A nanobody against a bacterial nucleotidyltransferase family protein

How do you grip a surface where greasy side chains lie among charged ones? That is the problem at this site on a bacterial nucleotidyltransferase family protein. Its helices present leucine, phenylalanine and valine beside glutamates and arginine, and the nearby loops add more acid. A binder has to cover the hydrocarbon without stranding charges away from water.

The target sequence is: MTGQPSLGNELFEFVRGLELPGGDYAVFGSGPLIVRGIVEATNDLDIICRGEAWERVREVGEISSFDDGNECVNLLDGRITFGVTWKYGAFDLDELIDTAEIIQDLPFVRLEHVVAYKEAADRPKDRKHLAVLRRWSGG

We start from this nanobody: QVQLQESGGGLVQAGGSLRLSCAASGSIPSIVSMTWYRQAPGKQREWVATMLSSGSKLYASSVEGRFTLSRDNAKNTVYLQMNSLKPEDTAVYYCNLLQRGKQYWGQGTQVTVSS

Structure prediction before any mutation:
């Protein structure tokens, strides 16, 4: 347990404890890389959600907006961000959630979708993560 | 089925300390987390600190280093020790218990920090 801190474990534990309706959310962004140990844990989780999961997080979280004006909900001082809308690439929110992989009792967006998202976002950190992922997969 | 009672609020001068308690009653088998929120007049409710069932403790950046969580499982109680209080800590403090995906809220306890 060196390498401080593993905020991913604590943040994942908190999200598991919300017991959001299965099939209504998935961990997105860098989370699928973090849970697999492909990249270092960050201080943040991004979660896509819909329906009852969205309504539950709005009850306790801070209502805010992404830079593009779409609504989001922040928990734990912004360490966890939930959103119902998606603007990067040609992603279907329902497909991302419906095809999510269960890892350590949480649903994660599949890696191919994360790759597409990071390619569309094309920020320096996204390019770094894509390079690490390519080496990890051998491809 | 679960009831929460906060206590320990009051009026204190800046730099002072208070200890809040959140006692849970009823049948409480599988507590996932107990969380403190606060809300000042005219503002959105703000997360303060969370105690996870694992014992992990998470704090908002505005209170880290000044506030400390602890718990007494025999009493089903979580405590928030608030030190070095500032006027901006003035708010009603609410505890929230998360159990099997359901949330329970206390009625809140007022904390007022005078300068």
């Amino acid at each position: 347990m060196t390498g401080q801190p593993s905020l991913g474990n604590e943040l994942f534990e908190f999200v598991r404890g919300l017991e959001l309706p299965g099939g209504d959310y998935a961990v997105f962004g860098s989370g699928p890389l973090i849970v697999r140990g492909i990249v270092e844990a960050t201080n943040d989780l991004d979660i896509i959600c819909r329906g009852e999961a969205w309504e539950r997080v709005r009850e306790v979280g801070e209502i805010s907006s992404f830079d593009d004006g779409n609504e989001c909900v922040n928990l734990l001082d912004g360490r966890i961000t939930f959103g119902v809308t998606w603007k990067y690439g040609a992603f279907d929110l329902d497909e991302l959630i419906d095809t999510a992989e269960i890892i350590q009792d949480l649903p994660f967006v599949r890696l191919e979708h994360v790759v597409a998202y990071k390619e569309a976002a094309d920020r320096p950190k996204d390019r770094k993560h894509l390079a690490v992922l390519r080496r990890w997969s051998g491809g | 089925q679960v009831q929460l009672q906060e206590s320990g609020g009051g009026l204190v001068q800046a730099g002072g300390s208070l200890r809040l308690s959140c006692a849970a009653s009823g049948s409480i088998p599988s507590i996932v987390s107990m969380t403190w929120y606060r809300q000042a007049p005219g503002k959105q409710r703000e997360w303060v600190a969370t105690m996870l069932s694992s014992g992990s403790k998470l704090y908002a950046s505005s209170v880290e280093g000044r506030f400390t969580l602890s718990r007494d499982n025999a009493k089903n109680t979580v405590y928030l020790q608030m030190n070095s209080l500032k006027p901006e800590d003035t708010a009603v403090y609410y505890c929230n218990l998360l159990q099997r995906g359901k949330q329970y809220w206390g009625q809140g306890t007022q904390v007022t920090v005078s300068s």

Residues are numbered sequentially along each chain, without an antibody numbering scheme. All structures and binding effects here are model predictions, and experiments might show something different.

At the outset, the binder's CDR2 lies against target Glu13 and Phe14, and its CDR3 against Gly17, Leu18, Glu19 and Val60. Framework Trp47 rests on target Leu76 and Asp77. We build each variant on the baseline, the best design so far, and compare the two.

The binder bearing S54N, in CDR2, is predicted to underperform the baseline by a wide margin. Ser54 hydrogen-bonds to target Glu13 through both its backbone and its hydroxyl. Asparagine can donate hydrogen bonds too, but it is longer and may not suit such close geometry. The variant has no reliable modelled pose to check that against, and we keep serine.

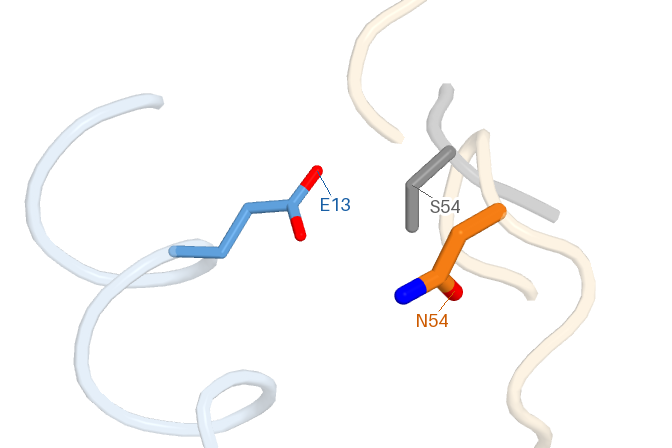
S54N beside target Glu13, with the old side chain in gray, the new one in orange and target residues in blue. Here and below, any dashes link polar atoms that lie close in one sampled model; the description keeps to bonds found in a majority of the models.

For S33R, in CDR1, computed binding is equivalent to the baseline's. Ser33 only grazes target Phe14, whereas arginine lies against the ring and hydrogen-bonds to the backbone of Gly17. The cost of pinning down a flexible, well-hydrated side chain may cancel those gains. Serine stays.

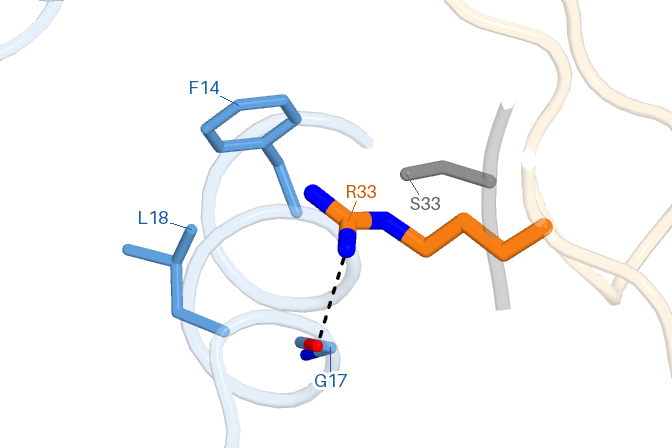
S33R with target Phe14, Gly17 and Leu18.

With T35S, also in CDR1, the interface is predicted to bind better. Thr35 just brushes target Phe14, and serine, a methyl group smaller, makes no lasting contact with the target. The contacts don't explain the gain, though the smaller residue might let its neighbours settle more comfortably. This becomes our baseline.

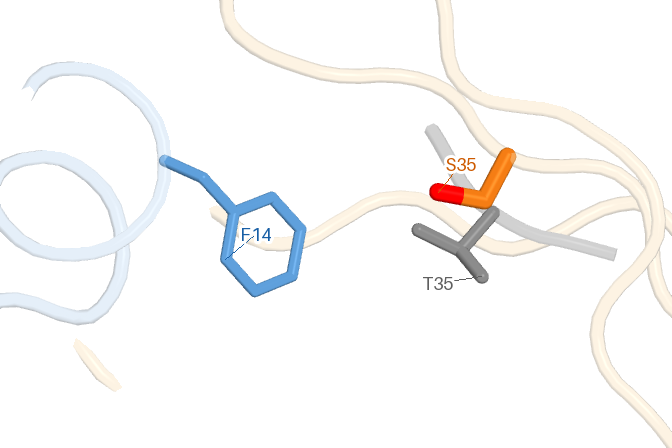
T35S near target Phe14.

After R100Q, in CDR3, the binder is expected to hold on about as tightly as the baseline. Glutamine rests against target Glu19 as arginine does, while binder Glu46 comes close to the like charge of target Asp77. A positive charge at position 100 appears dispensable, but removing it earns nothing, so arginine remains.

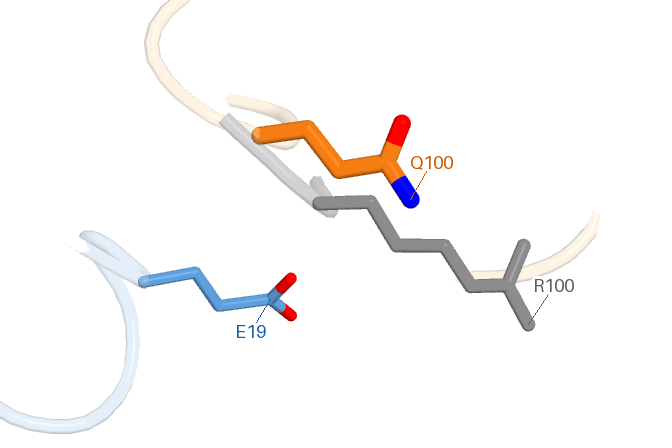
R100Q beside target Glu19.

G101F, at the next CDR3 position, is modelled as an affinity-enhancing change. Glycine only skims target Leu18, Glu19 and Arg56. The phenyl ring nestles among Leu18, Leu20, Arg56, Val57 and Val60, and burying that largely hydrophobic patch is a plausible source of the gain. Elsewhere, binder Ser33 settles against target Phe14, and the backbone of binder Trp47 hydrogen-bonds to target Asp77. We carry Phe101 forward.

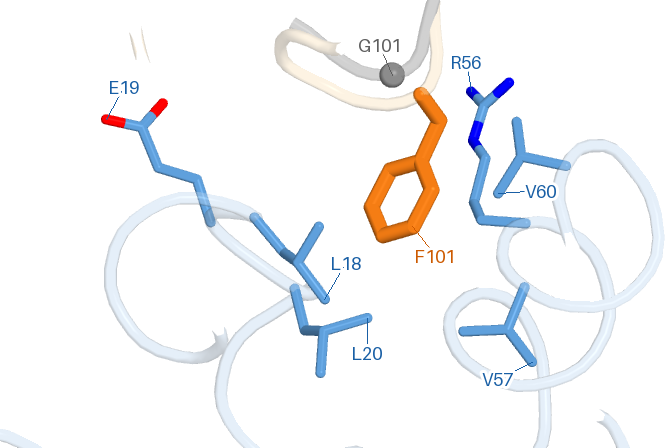
G101F among target Leu18, Leu20, Arg56, Val57 and Val60, with the old binder laid onto the new pose.

Against the target, P29D+L58I is predicted to perform better than the baseline. Position 29, in CDR1, makes no steady contact as either proline or aspartate. In CDR2, Leu58 touches target Glu10 and Leu11, while isoleucine keeps only Glu10.

The surroundings shift too. Binder Val32 gains target Phe14 as Ser33 loses it, and binder Leu52 leaves target Glu10. Target Glu13 gains a hydrogen bond from binder Ser56 and loses the one from the backbone of Ser54. We cannot credit either substitution alone, and both enter the baseline, where Phe101 now leans mainly on target Arg56.

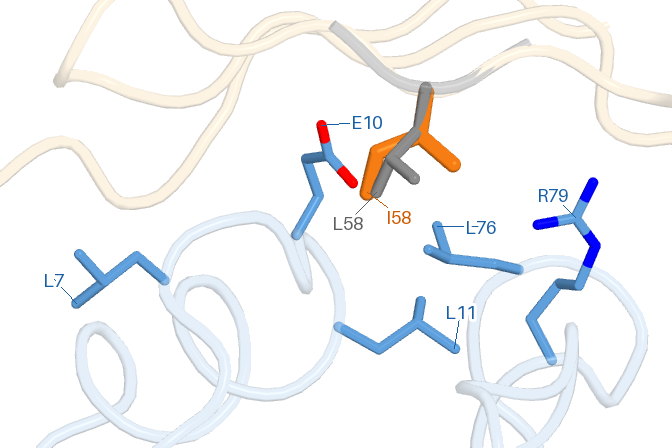
L58I with target Leu7, Glu10, Leu11, Leu76 and Arg79.

The binder bearing I58V is expected to underperform the baseline. Valine still meets target Glu10, but with one carbon fewer it may fill the space less well. Far from the substitution, binder Phe101 picks up target Leu18 and Val60, while binder Arg100 leaves target Glu19. These contacts give no clear cause, and we keep isoleucine.

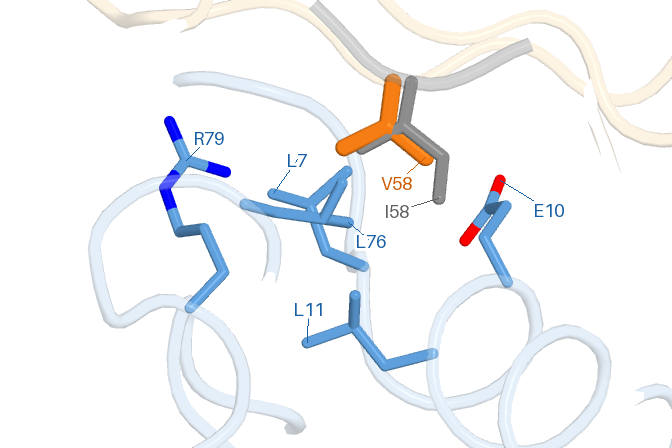
I58V with target Leu7, Glu10, Leu11, Leu76 and Arg79.

For K102T, in CDR3, predicted binding comes out equivalent. Lysine and threonine both make only glancing contact with target Val60, which may be why length and charge matter little here. Binder Phe101 gains target Leu18, and binder Arg100 loses target Glu19. The baseline stands.

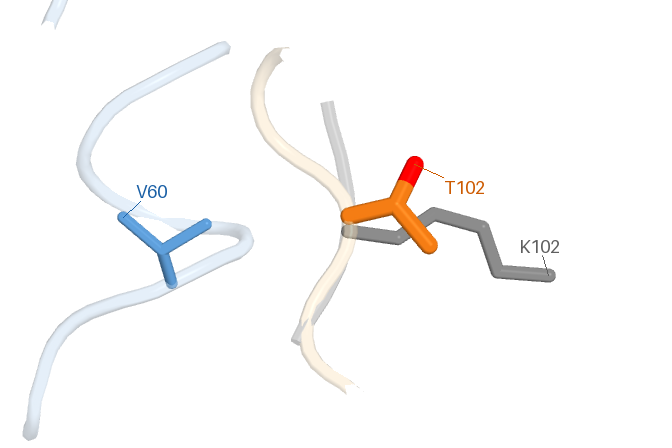
K102T near target Val60.

With T50Y+Y59L, both in CDR2, the interface is predicted to bind far worse. In the baseline, Thr50 lightly touches target Leu76, and the backbone of Tyr59 hydrogen-bonds to target Arg79. Leucine could in principle keep that bond, while a tyrosine at 50 might crowd the interface. But the variant yields no trustworthy pose, and either substitution could be responsible. We take neither.

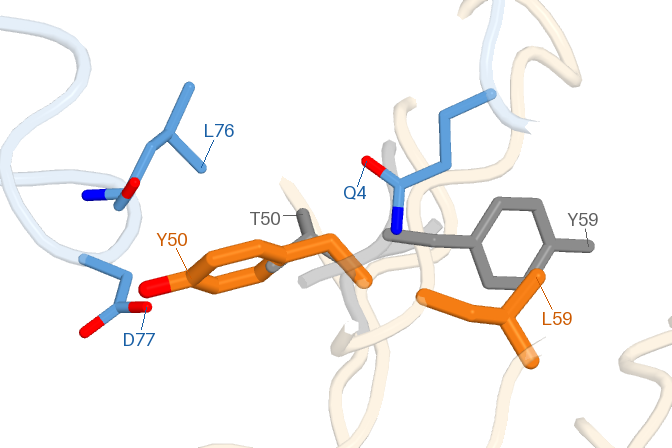
T50Y+Y59L with target Gln4, Leu76 and Asp77.

After S35T+Q103K, the binder is expected to hold on much more loosely than the baseline. Position 35 stays clear of the target. In CDR3, Lys103 rests on target Val60 and hydrogen-bonds to its backbone, just as glutamine does. The losses lie elsewhere: binder Val32 leaves target Phe14, Tyr59 loses its bond to target Arg79, and Arg100 leaves target Glu19. Restoring threonine undoes an earlier gain and may contribute, but we cannot separate it from the lysine. Both are dropped.

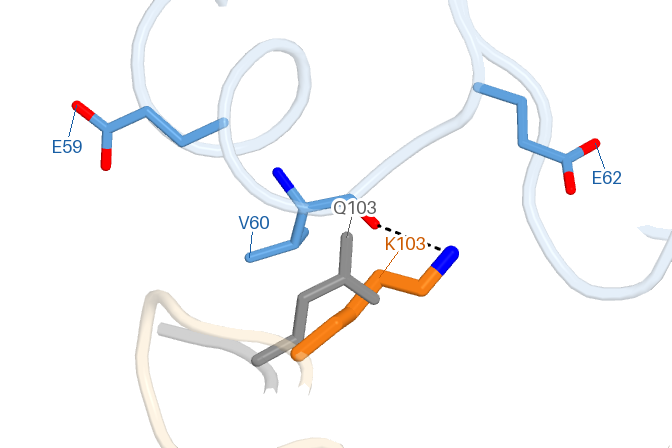
Q103K with target Glu59, Val60 and Glu62.

L52F, in CDR2, is modelled as a strongly affinity-reducing change. Leucine sits against target Glu13 and Phe14, while phenylalanine keeps Phe14 but trades Glu13 for Glu10. Binder Ile58 now reaches target Leu7, and binder Trp47 loses its backbone bond to target Asp77. Both side chains are hydrophobic, so shape is the likely issue, with the broad ring nudging the binder out of place. Leucine stays.

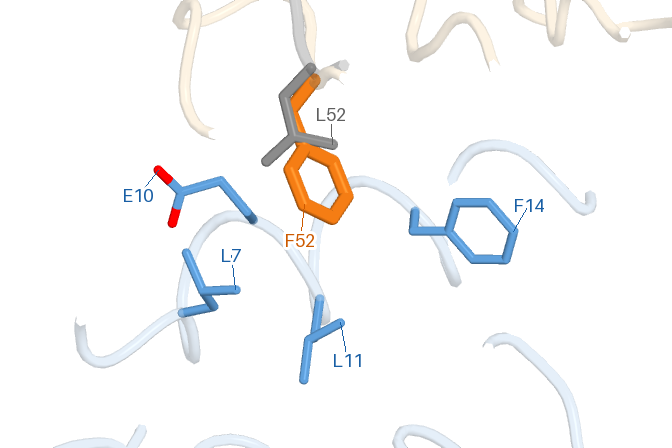
L52F with target Leu7, Glu10, Leu11 and Phe14, with the old binder laid onto the new pose.

Against the target, F101W is predicted to perform on par with the baseline. Where phenylalanine leans on target Arg56, tryptophan also reaches Leu18, Leu20 and Val60, while binder Arg100 loses target Glu19. There seems to be room for a larger ring but no net reward for it, so we keep phenylalanine.

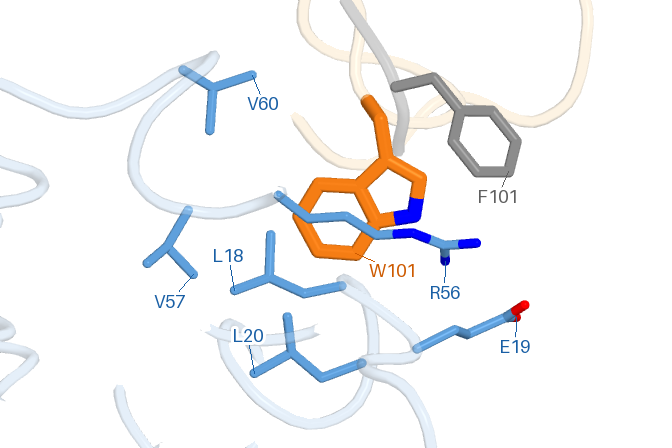
F101W among target Leu18, Leu20, Arg56, Val57 and Val60.

The binder bearing S33V+L52H is expected to fall far short of the baseline. Valine puts a branched group where serine grazes target Phe14, and histidine puts a polar ring where leucine covers Glu13 and Phe14. No dependable pose emerges. Since position 33 tolerates arginine and position 52 fares badly with phenylalanine, we might suspect the histidine, but this pair cannot establish that. Neither is kept.

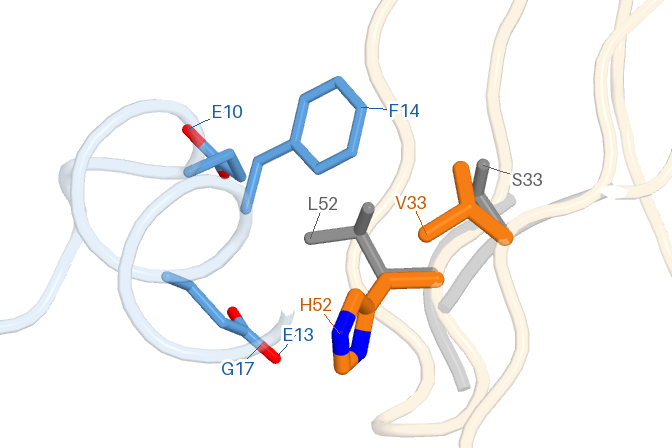
S33V+L52H with target Glu10, Glu13, Phe14 and Gly17, with the variant laid onto the earlier design's pose.

For L52N+S56I, both in CDR2, computed binding is much worse. Asparagine keeps only a faint touch on target Glu13 and Phe14. Isoleucine lies against Glu10 and Glu13 but cannot make serine's hydrogen bond to Glu13. Binder Val32 also loses target Phe14 and Gly17, and binder Leu98 loses Phe14. Uncovering that ring while setting hydrocarbon against acids is plausibly a poor exchange, though we cannot divide the blame. The baseline is unchanged.

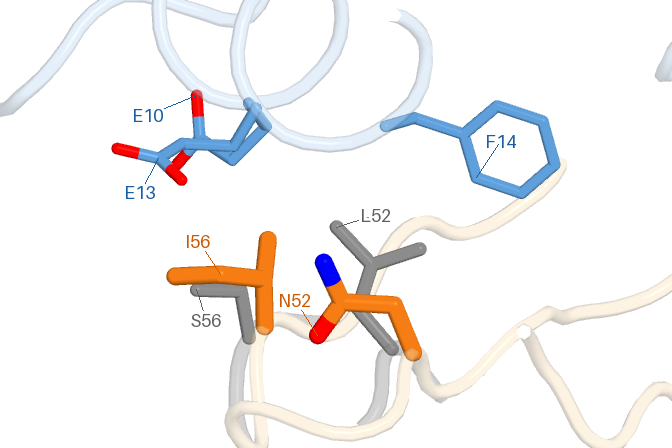
L52N+S56I with target Glu10, Glu13 and Phe14.

With I58M+R100D, the interface is predicted to bind no differently. Methionine extends beyond target Glu10 to Leu7, Leu11 and Phe14. Aspartate gives up the salt bridge that Arg100 makes with target Glu19 in this baseline, and finds no steady partner. Binder Ser33 and Leu98 gain target Phe14 and Leu18 respectively, while Tyr59 loses its bond to target Arg79. Gains and losses may cancel, or each may be small. We adopt neither substitution.

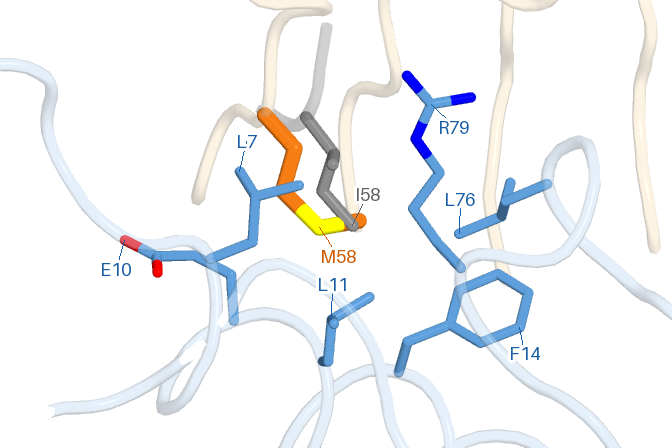
I58M with target Leu7, Glu10, Leu11, Phe14, Leu76 and Arg79.

After S56G, the binder is expected to hold on about as tightly as the baseline. Serine's hydrogen bond to target Glu13 disappears, leaving glycine in light contact with Glu10 and Glu13, and binder Leu52 gains target Glu10. That bond appears dispensable, perhaps because water can replace it. With nothing gained, serine remains.

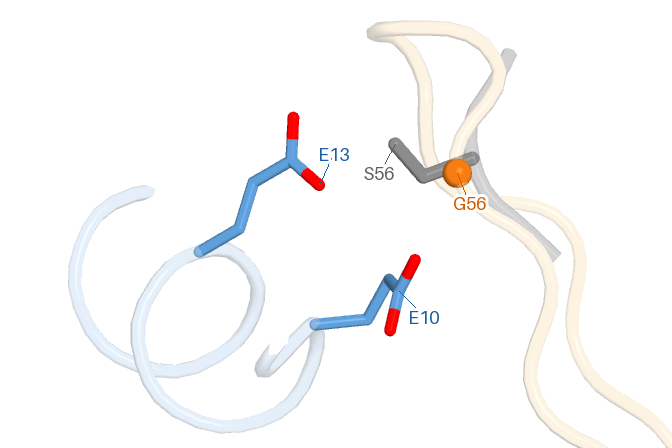
S56G near target Glu10 and Glu13.

F101H is modelled as an affinity-neutral change. Histidine lies against target Arg56 as phenylalanine does, and adds a hydrogen bond to it, which may only repay the cost of taking a polar ring out of water. All the rings tried here fare alike, suggesting that a flat side chain matters more than its exact size or polarity. We keep phenylalanine.

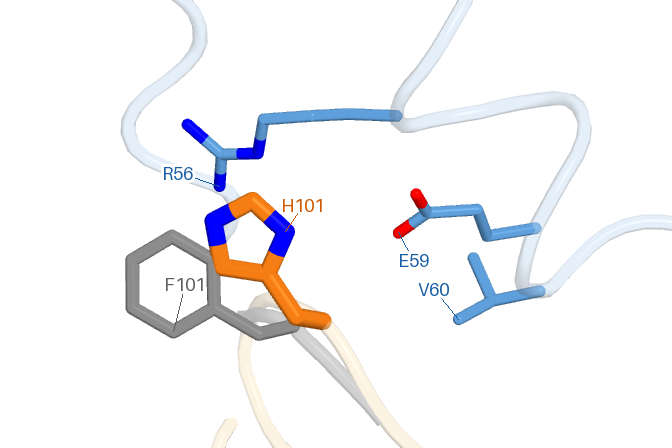
F101H with target Arg56, Glu59 and Val60.

The best design overall therefore carries P29D+T35S+L58I+G101F. It is predicted to bind far better than the starting nanobody, and its interface is modelled with confidence.

Its sequence is: QVQLQESGGGLVQAGGSLRLSCAASGSIDSIVSMSWYRQAPGKQREWVATMLSSGSKIYASSVEGRFTLSRDNAKNTVYLQMNSLKPEDTAVYYCNLLQRFKQYWGQGTQVTVSS

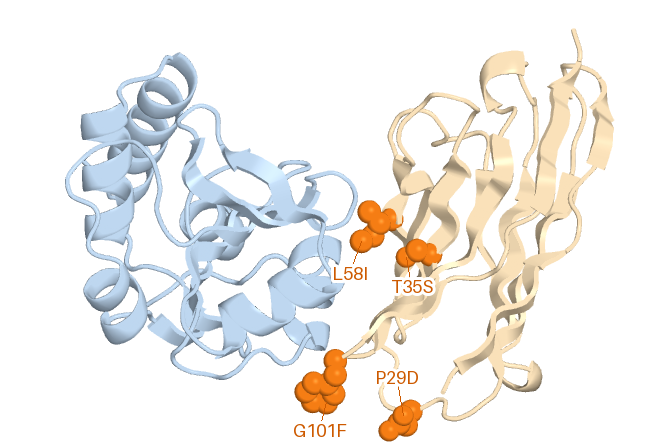
The whole final complex, with the target in pale blue, the binder in pale orange and the side chains that differ from the start as orange spheres.

So what does this target want from a binder? The predictions favor hydrophobic cover for target Phe14, supplied by binder Val32, Leu52 and Leu98, with leucine preferred at 52 over every replacement tried. They favor serine at binder position 54 to hydrogen-bond with target Glu13, and an aromatic ring at 101 against target Arg56. Small serine is preferred to threonine at 35, and isoleucine to valine at 58, beside target Glu10. Asp29 comes along with Ile58, and its own worth is unknown.

The modelled interface also rests on binder Trp47 against target Leu76, Asp77 and Arg79, the backbone of binder Tyr59 against Arg79, and binder Gln103 against target Val60, although no variant tests these alone. Binder positions 33, 56, 100 and 102 look more forgiving. The predictions argue against a ring at 52, asparagine at 54, valine at 58 and a return to glycine at 101, and they urge caution with the paired changes at 50 and 59, 35 and 103, and 52 and 56. At this site they favor side chains that fit the available shape, and an added contact or hydrogen bond often brings no expected gain in binding.